Mutating an antibody Fv against a Bacillus helix-turn-helix protein

A phenylalanine sits between two lysines on a helix of the target, a helix-turn-helix protein from an unclassified Bacillus. Every structure and binding effect here is inferred by computation, not observed in an experiment.

Target sequence: MGGDAVKLTLNVEKVKEYMKFKGWDERALAEEMGVSYEQVYRVFRGLRNPGNEFIAKILKTCAGADFEQLFIFDEVLPKGNDDSNINF

Starting Fv: VH: QVQLQESGPGLVKPSETLSLTCTVSGYSLSNDGVWGWIRQPPGKGLEWIGSILSELGTSYNPSLKTRVTISVDTSKNQFSLKLSSVTAADTAVYYCARLQHVENPERGTSSWPLDIWGQGTMVTVSS VL: QSALTQPPSASGSPGQSVTISCTGTSSDVGNNNYVSWYQQHPGKAPKLMIYEVSKRPSGVPDRFSGSKSGNTASLTVSGLQAEDEADYYCSSSGGSAKFVFGGGTKLTVL

Backbone model:
């Protein structure tokens, strides 16, 4: 529908770039965040949308990173969708 | 060839902010890259201050984190160090450096040796 | 938190071999290949001699070599020459994004 809200999604490629800078693999990121490796695995492969808790933890864990770089800010006109596509 | 040159005041008063700039030649800072600051107090060892991944993010030595800011100015091809609230303990030679990306594909991780260094600039904190 | 421990000094005669140790934790040394070695002559900037435990940058002579066993990385300088007299620092990025240096080793050529 035209005029739908702007969507915000995790920029997995930028998060991975920041992880390389920090010397983290996915298991180390999960440990630093205090979440399961399975959760990171699924979010990074697009098998699960990140929830509010995951987003809060990734922002805290990656506090040295620029917030705008870690998310894709898209204006999308999806058929029948609402703003719940973005999980903060 | 990539070259790094530190610049800034050689004398800083206690409680003020130490401010240094590293000018990069032979490489554009608008590209990806990791850049760092290291210091060495007279007669002592090397201490990593922090690093910056272009415009994506920073990583700081925990012992200095509350006082340190590293930033990039791509229009001047420079990156900078600010260290607030200095004391005599901050007297040191300050180096800027490039961190070379080295991937470990078996672990999916990266390491960042310091492959290019500036010549260093002495900063004395004194009244 | 983790510190890399180096002996404060080492020495050898010209033509001999000297090994400098760098001991850390499993996360800093034992379980990763993130150890580098730097040479610093008095009044000069450090120079990268070894990275990823055992690799040499272009222009570094092959008489400088690196290895690792357990939680100890080692720099070996063979065929000692007078110009090898310098301070040597190991470093590690660690497994949790810490960048640390060892305390340094003063190498004297007798």
């Amino acid at each position: 529908m035209g005029g739908d809200a702007v969507k915000l999604t995790l920029n997995v490629e930028k998060v991975k770039e920041y992880m390389k800078f920090k010397g983290w693999d996915e298991r180390a990121l999960a440990e630093e965040m205090g979440v399961s490796y399975e959760q990171v695995y699924r979010v990074f492969r697009g098998l699960r949308n990140p929830g509010n808790e995951f987003i809060a933890k990734i922002l805290k864990t990656c506090a040295g990173a620029d917030f705008e770089q870690l998310f894709i800010f898209d204006e999308v006109l999806p058929k029948g969708n609402d703003d719940s596509n973005i999980n903060f | 060839q990539v070259q790094l040159q530190e610049s800034g005041p050689g004398l800083v008063k206690p409680s003020e902010t130490l401010s240094l700039t590293c000018t990069v030649s032979g490489y554009s800072l608008s590209n990806d890259g990791v850049w760092g600051w290291i210091r060495q107090p007279p007669g002592k060892g090397l201490e990593w201050i922090g690093s910056i991944l272009s415009e994506l993010g920073t990583s700081y030595n925990p012992s200095l984190k509350t006082r340190v800011t590293i930033s990039v100015d791509t229009s001047k091809n420079q990156f900078s160090l600010k260290l607030s609230s200095v004391t005599a303990a901050d007297t040191a030679v300050y180096y800027c450096a490039r961190l070379q990306h080295v991937e470990n594909p078996e672990r999916g991780t990266s390491s960042w040796p310091l492959d290019i260094w500036g010549q260093g600039t002495m900063v004395t904190v004194s009244s | 938190q983790s510190a890399l421990t180096q002996p404060p000094s080492a020495s050898g005669s010209p033509g001999q071999s000297v090994t400098i140790s760098c001991t850390g934790t499993s996360s800093d040394v034992g379980n990763n290949n993130y150890v580098s070695w730097y040479q610093q002559h008095p009044g000069k900037a450090p120079k990268l001699m070894i990275y990823e435990v055992s690799k040499r940058p272009s222009g570094v002579p092959d008489r400088f070599s690196g290895s690792k066993s357990g939680n100890t990385a080692s720099l070996t300088v063979s065929g000692l020459q007078a110009e090898d007299e310098a301070d040597y620092y190991c470093s590690s990025s660690g497994g949790s994004a810490k960048f640390v240096f060892g305390g340094g080793t003063k190498l004297t050529v007798l």

Numbering runs sequentially along each chain, not by an antibody scheme. Binder residues carry a VH or VL tag, and untagged residues belong to the target. A script chooses the mutations and applies them to the incumbent, the best design so far. The first incumbent is the starting Fv, which has no reliable modelled pose on the target.

After VH R107Y, the binder is predicted to show about the same affinity as the incumbent. The mutation trades a positive charge in CDR-H3 for an aromatic ring, but neither version settles on the target, so there are no contacts to compare. The starting Fv stays.

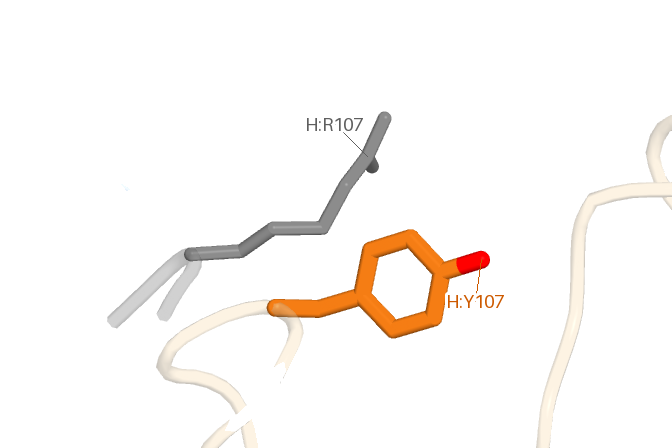
VH R107Y, with no target residue close enough to draw; close-ups show the old side chain in gray, the new one in orange and target residues in blue. The close-ups each come from a single predicted structure, whose polar contacts are dashed; the discussion ignores those that don't recur across predictions.

The way I see it, VH D32Y+L56M is a predicted gain for binding. A defined pose appears. VH Tyr32 in CDR-H1 rests against Glu17, where the former aspartate may have met like-charge repulsion. VH Met56 in CDR-H2 lies against Lys14 and Tyr18 and forms a main-chain hydrogen bond with Ala65. The credit cannot be divided, and both mutations enter the incumbent.

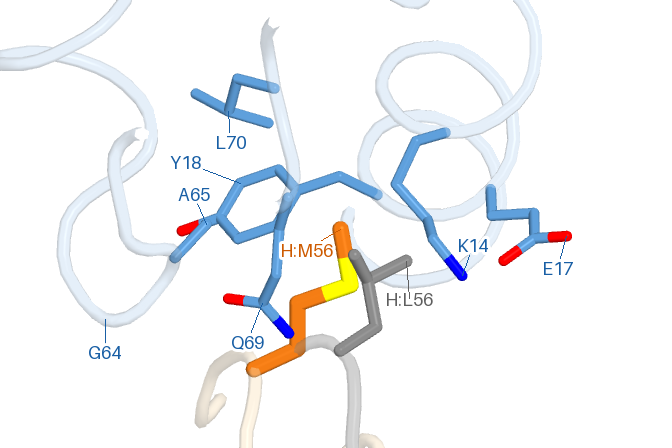
VH L56M with target Lys14, Glu17, Tyr18 and Ala65.

The next candidate is VL S96P, and its computed binding is weaker than the incumbent's. VL Ser96 in CDR-L3 only grazes the stretch from Lys20 to Gly23, whereas the proline packs against Phe21. That new contact does not explain the loss. Proline may restrict the loop unfavorably, and the serine stays.

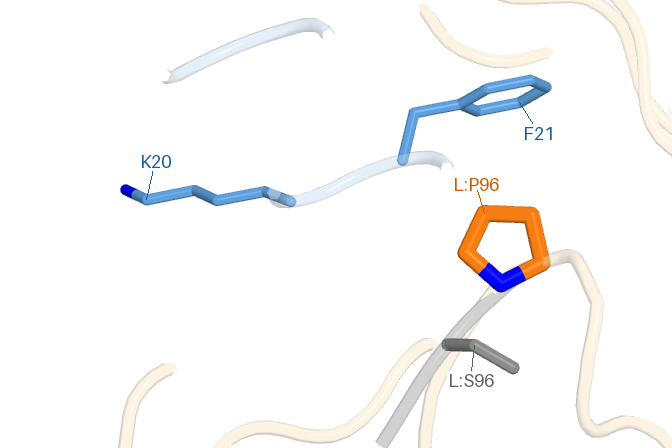
VL S96P with target Lys20 and Phe21, the old binder laid onto the new pose.

The predicted outcome for VH S51I + VL S96I, set against the incumbent, is a large loss. VH Ser51 in CDR-H2 touches Phe21 and VL Ser96 skims the same helix, but with both isoleucines the model finds no dependable pose. Branched side chains may crowd these spots, though either mutation could be responsible.

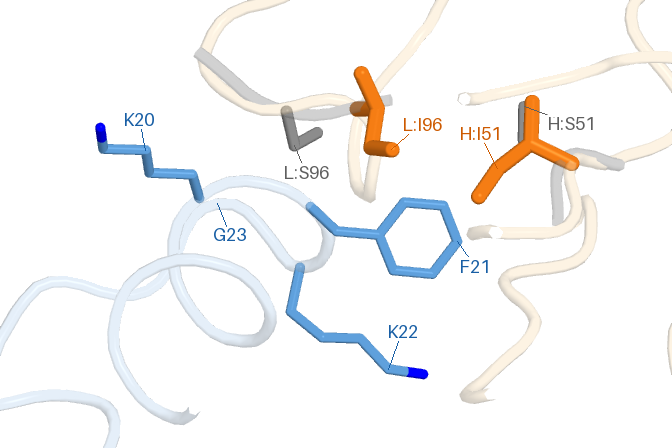
VH S51I + VL S96I with target Lys20, Phe21, Lys22 and Gly23, the variant laid onto the earlier pose.

After VH T58L, the binder is expected to bind more loosely. VH Thr58 in CDR-H2 makes a backbone hydrogen bond to Lys22, and the leucine candidate has no trustworthy pose. Leucine can offer the same backbone atoms, so the cause may be indirect, perhaps a change in loop shape.

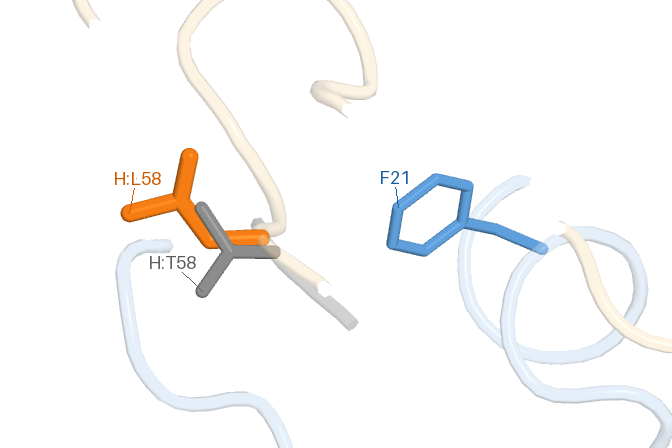
VH T58L with target Phe21.

The VH S51G+S59R candidate is a drop, predicted to bind far worse. Both CDR-H2 serines lie against Phe21 in the incumbent, and without them the pose becomes uncertain. Glycine removes a contacting side chain, while arginine brings positive charge toward a lysine-rich helix. Either could hurt.

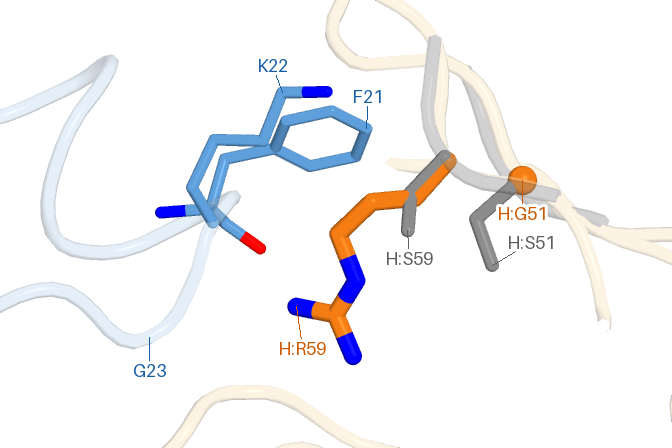
VH S51G+S59R with target Phe21, Lys22 and Gly23, the variant laid onto the earlier pose.

After VH L53N, the model points to a large loss in affinity relative to the incumbent. VH Leu53 in CDR-H2 presses on Phe21, and the asparagine candidate cannot be placed with confidence. The two side chains are similar in size, which suggests that a polar amide is a poor substitute for hydrocarbon against this ring.

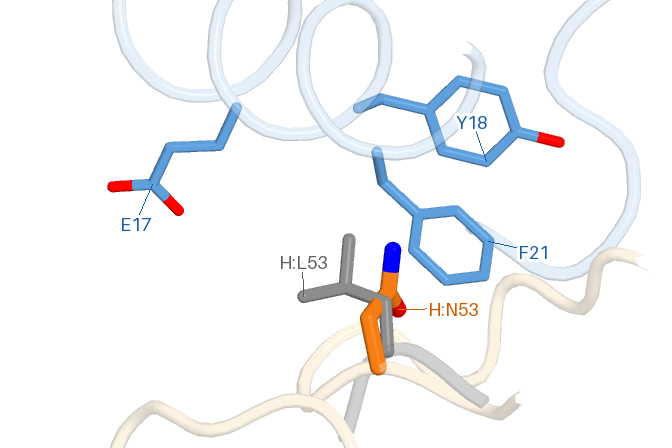
VH L53N with target Glu17, Tyr18 and Phe21, the variant laid onto the earlier pose.

As I read the prediction, VH M56E is a large loss for binding. VH Met56 covers Lys14 and Tyr18 and bonds to the Ala65 backbone, while glutamate leaves no credible pose. A nearby lysine might seem to invite an acid, but the methionine probably uses nonpolar surface, where burying a carboxylate is costly.

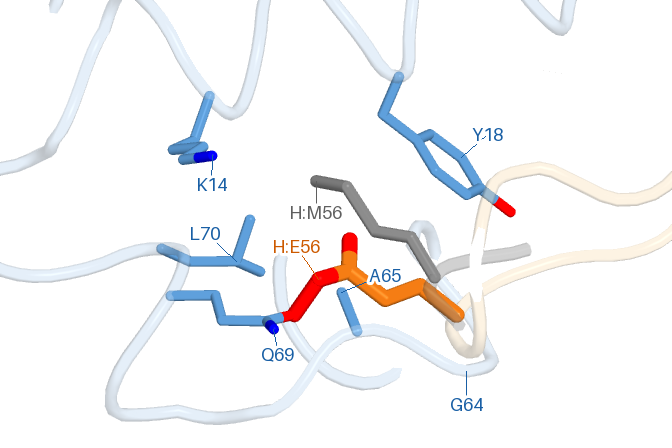
VH M56E with target Lys14, Tyr18, Ala65 and Leu70.

The candidate assessed here is VH S59L, and its modelled binding is stronger than the incumbent's. The serine touches only Phe21, whereas leucine reaches Lys22 as well, and VL Ser96 now settles against that lysine too. The VH Thr58 hydrogen bond to Lys22 disappears, apparently outweighed by nonpolar packing on the ring and the lysine's hydrocarbon stem. VH Leu59 joins the incumbent.

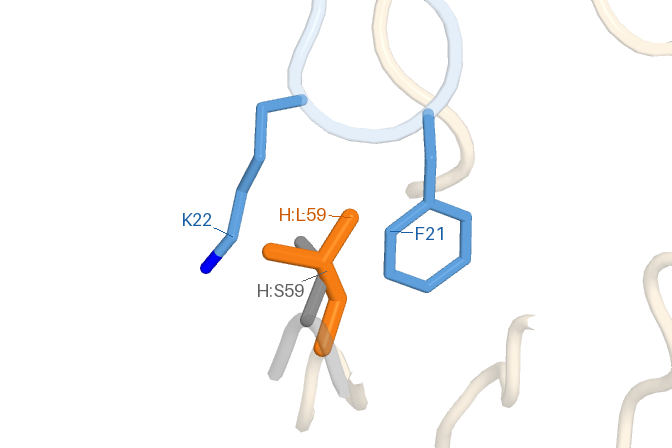
VH S59L with target Phe21 and Lys22.

The computed outcome for VH E55N, with the incumbent as the comparison, is a gain. The CDR-H2 glutamate merely brushes Gly64 and Gln69, while asparagine hydrogen-bonds to Gln69. A short neutral amide can both donate and accept hydrogen bonds, which plausibly suits a glutamine partner. VH Asn55 is carried forward.

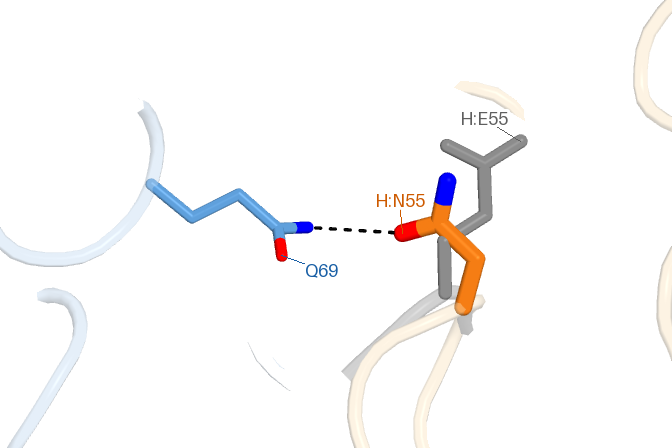
VH E55N with target Gln69.

After VH L53S, the binder is predicted to bind much more loosely. In this incumbent, VH Leu53 spans Tyr18 and Phe21, and serine retains only Phe21. VH Met56 also loses both its packing and its main-chain hydrogen bond with Ala65. The leucine therefore seems to help seat the rest of its loop.

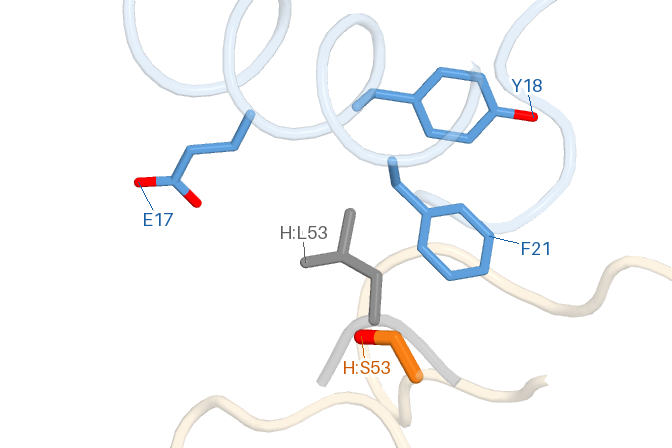
VH L53S with target Glu17, Tyr18 and Phe21.

The VL S96V+A97Y candidate is one to drop, with far weaker predicted binding. In the incumbent, VL Ser96 rests on Lys22, and VL Ala97 both touches Phe21 and hydrogen-bonds to it, backbone to backbone. Neither replacement keeps a stable contact. VH Leu59 also loses Lys22, and VH Trp112 in CDR-H3 loses Phe21. Added bulk may deny CDR-L3 its close approach, but the two effects are not separable.

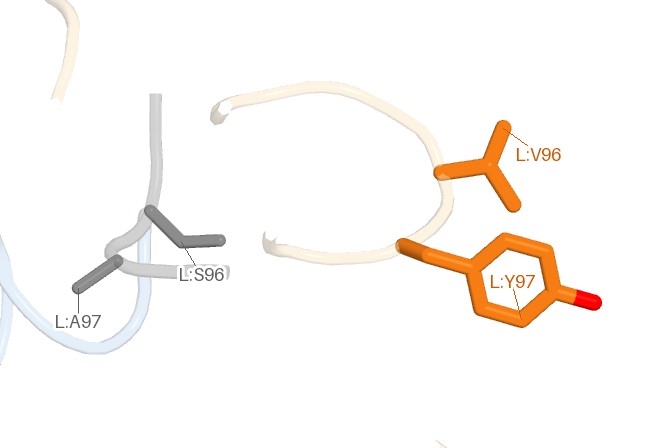
VL S96V+A97Y, the old binder laid onto the new pose, with no target residue close enough to draw.

After VH I52Y + VL A97H, the binder is expected to show a large loss in affinity. VH Ile52 in CDR-H2 is only marginally in contact with Phe21, while VL Ala97 holds that residue's backbone. With rings at both positions, no reliable pose remains. This again hints that VL position 97 needs to be small, although the tyrosine could be the cause.

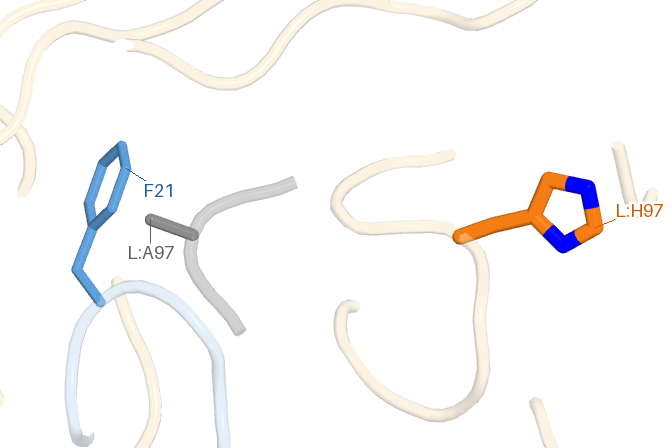
VL A97H with target Phe21, the variant laid onto the earlier pose.

To my eye, the model makes VH S51N a loss for binding. Asparagine contacts Phe21 just as serine does, so the contacts leave the result unexplained. Together with the paired isoleucine and glycine candidates, it suggests a tight spot that fits serine better than either larger side chains or none.

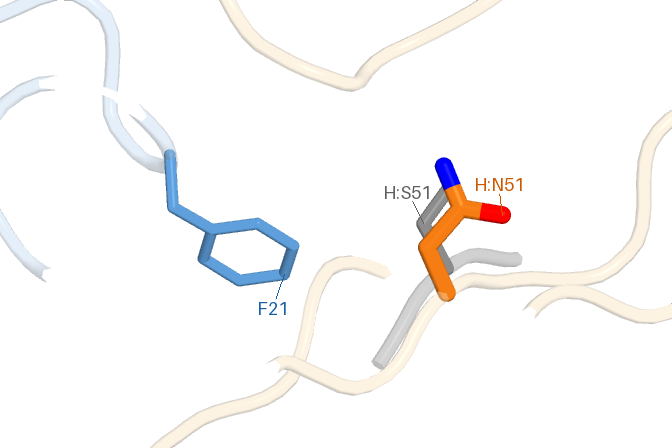
VH S51N with target Phe21.

Next under assessment is VH Y32K+L53P, whose predicted binding is much weaker than the incumbent's. VH Tyr32 lies on Glu17 and VH Leu53 on Tyr18 and Phe21, but the double mutant has no convincing pose. Lysine could in principle pair with Glu17. Any such benefit is hidden, since proline removes an already sensitive leucine and may bend CDR-H2.

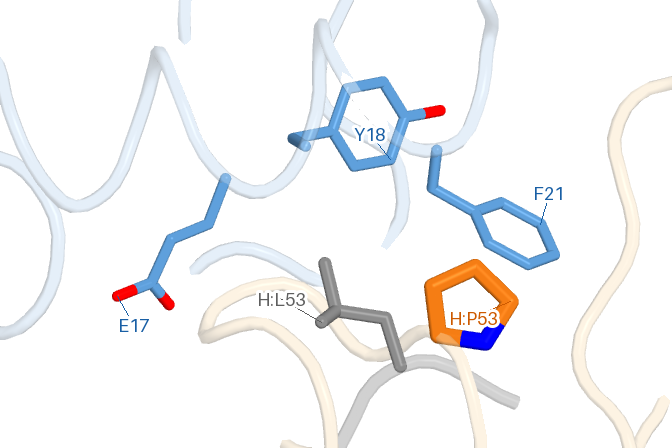
VH L53P with target Glu17, Tyr18 and Phe21.

For VH I52V+M56F, the computed outcome against the incumbent is a loss. VH Val52 grazes Phe21 much as isoleucine does. VH Phe56 keeps Tyr18 and Ala65 and adds Gln69 and Leu70, but gives up Lys14 and the main-chain bond to Ala65. VH Asn55 trades its original Gln69 bond for a backbone one and gains a hydrogen bond to Glu17. The rigid ring may shift the loop, though the valine's share is unknown.

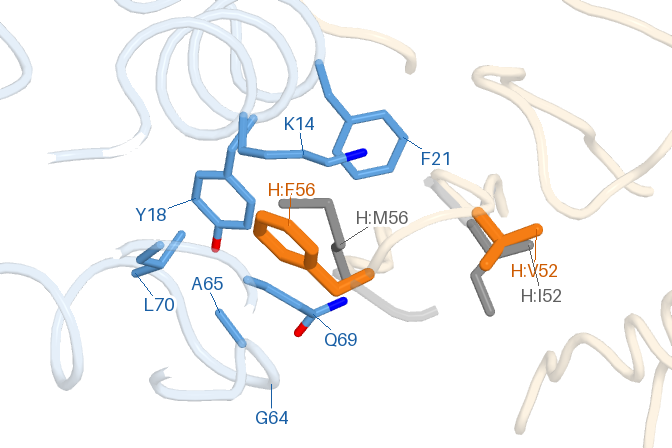
VH I52V+M56F with target Lys14, Tyr18, Phe21, Ala65, Gln69 and Leu70.

After VH L53F, the binder is expected to bind far more loosely. Phenylalanine keeps leucine's contacts with Tyr18 and Phe21 and adds Glu17, so lost contacts do not account for it. With asparagine and serine also faring badly, I infer that this position needs leucine's size and shape as well as a nonpolar surface.

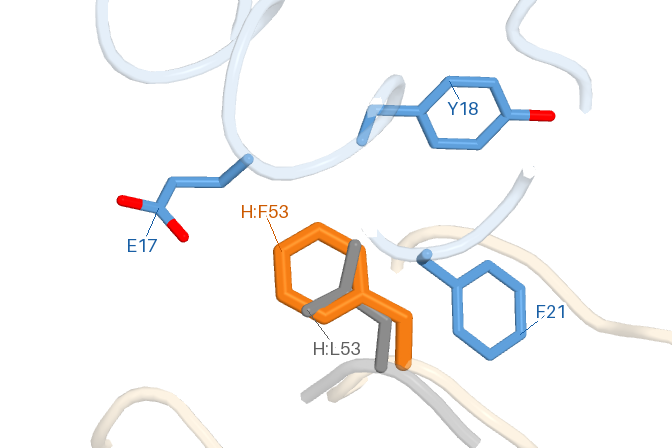
VH L53F with target Glu17, Tyr18 and Phe21.

The VH M56A+L59F candidate is dropped, as it is predicted to bind far worse. The pose is no longer dependable. Alanine is probably too short to cover Lys14, Tyr18 and Ala65 as VH Met56 does, and phenylalanine may be too bulky where VH Leu59 meets Phe21 and Lys22. Neither can be blamed alone.

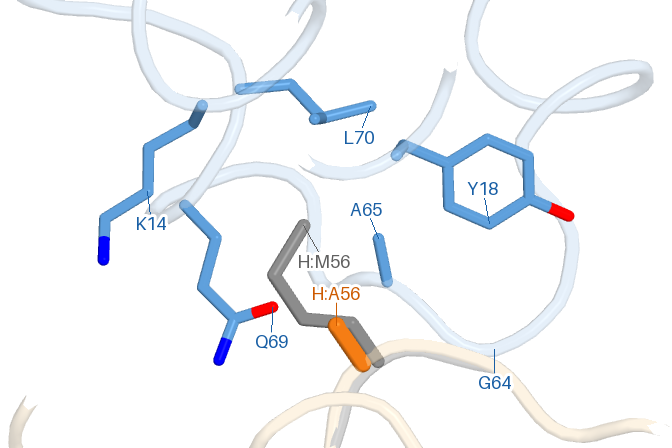
VH M56A with target Lys14, Tyr18 and Ala65.

The best design overall is the last incumbent, VH D32Y+E55N+L56M+S59L, with VL unchanged. Its predicted binding is far better than that of the starting Fv, and its modelled interface is moderately confident.

Final Fv: VH: QVQLQESGPGLVKPSETLSLTCTVSGYSLSNYGVWGWIRQPPGKGLEWIGSILSNMGTLYNPSLKTRVTISVDTSKNQFSLKLSSVTAADTAVYYCARLQHVENPERGTSSWPLDIWGQGTMVTVSS VL: QSALTQPPSASGSPGQSVTISCTGTSSDVGNNNYVSWYQQHPGKAPKLMIYEVSKRPSGVPDRFSGSKSGNTASLTVSGLQAEDEADYYCSSSGGSAKFVFGGGTKLTVL

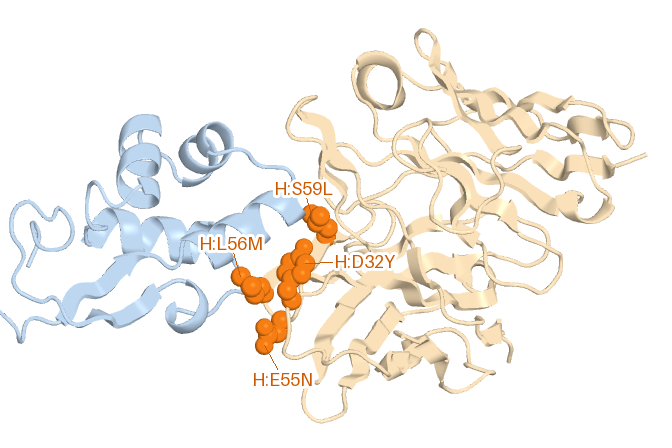
The whole final complex, with the target in pale blue, the binder in pale orange and side chains that differ from the start as orange spheres.

The predictions favor a binder that closely surrounds Phe21. VH Val34, Ser51, Leu53, Leu59 and Trp112 all meet it, as does VL Ala97, which also bonds to its backbone. Leucine is preferred at VH 53, bridging to Tyr18, and at VH 59, bridging to Lys22. Small residues appear to suit VH 51 and VL 96 and 97, although the evidence for VL 97 comes only from paired mutations.

Beside that core, the model favors a flexible, nonpolar methionine at VH 56, lying across Lys14, Tyr18 and Ala65 with its main chain bonded to Ala65. It also favors asparagine at VH 55 facing Gln69. VH Tyr32 covers Glu17, though it is never tested alone. Lys20 packs against VH His101 and Trp112 and forms a salt bridge with VH Glu103, contacts that no mutation probes directly.

The predictions argue against polar or aromatic replacements at VH 53, an acid at VH 56, asparagine at VH 51, leucine at VH 58, and proline or added bulk at the tip of CDR-L3. Touching more of the target is not enough by itself: the favored side chains fit around Phe21 and Tyr18 while preserving the main-chain hydrogen bonds to Phe21 and Ala65.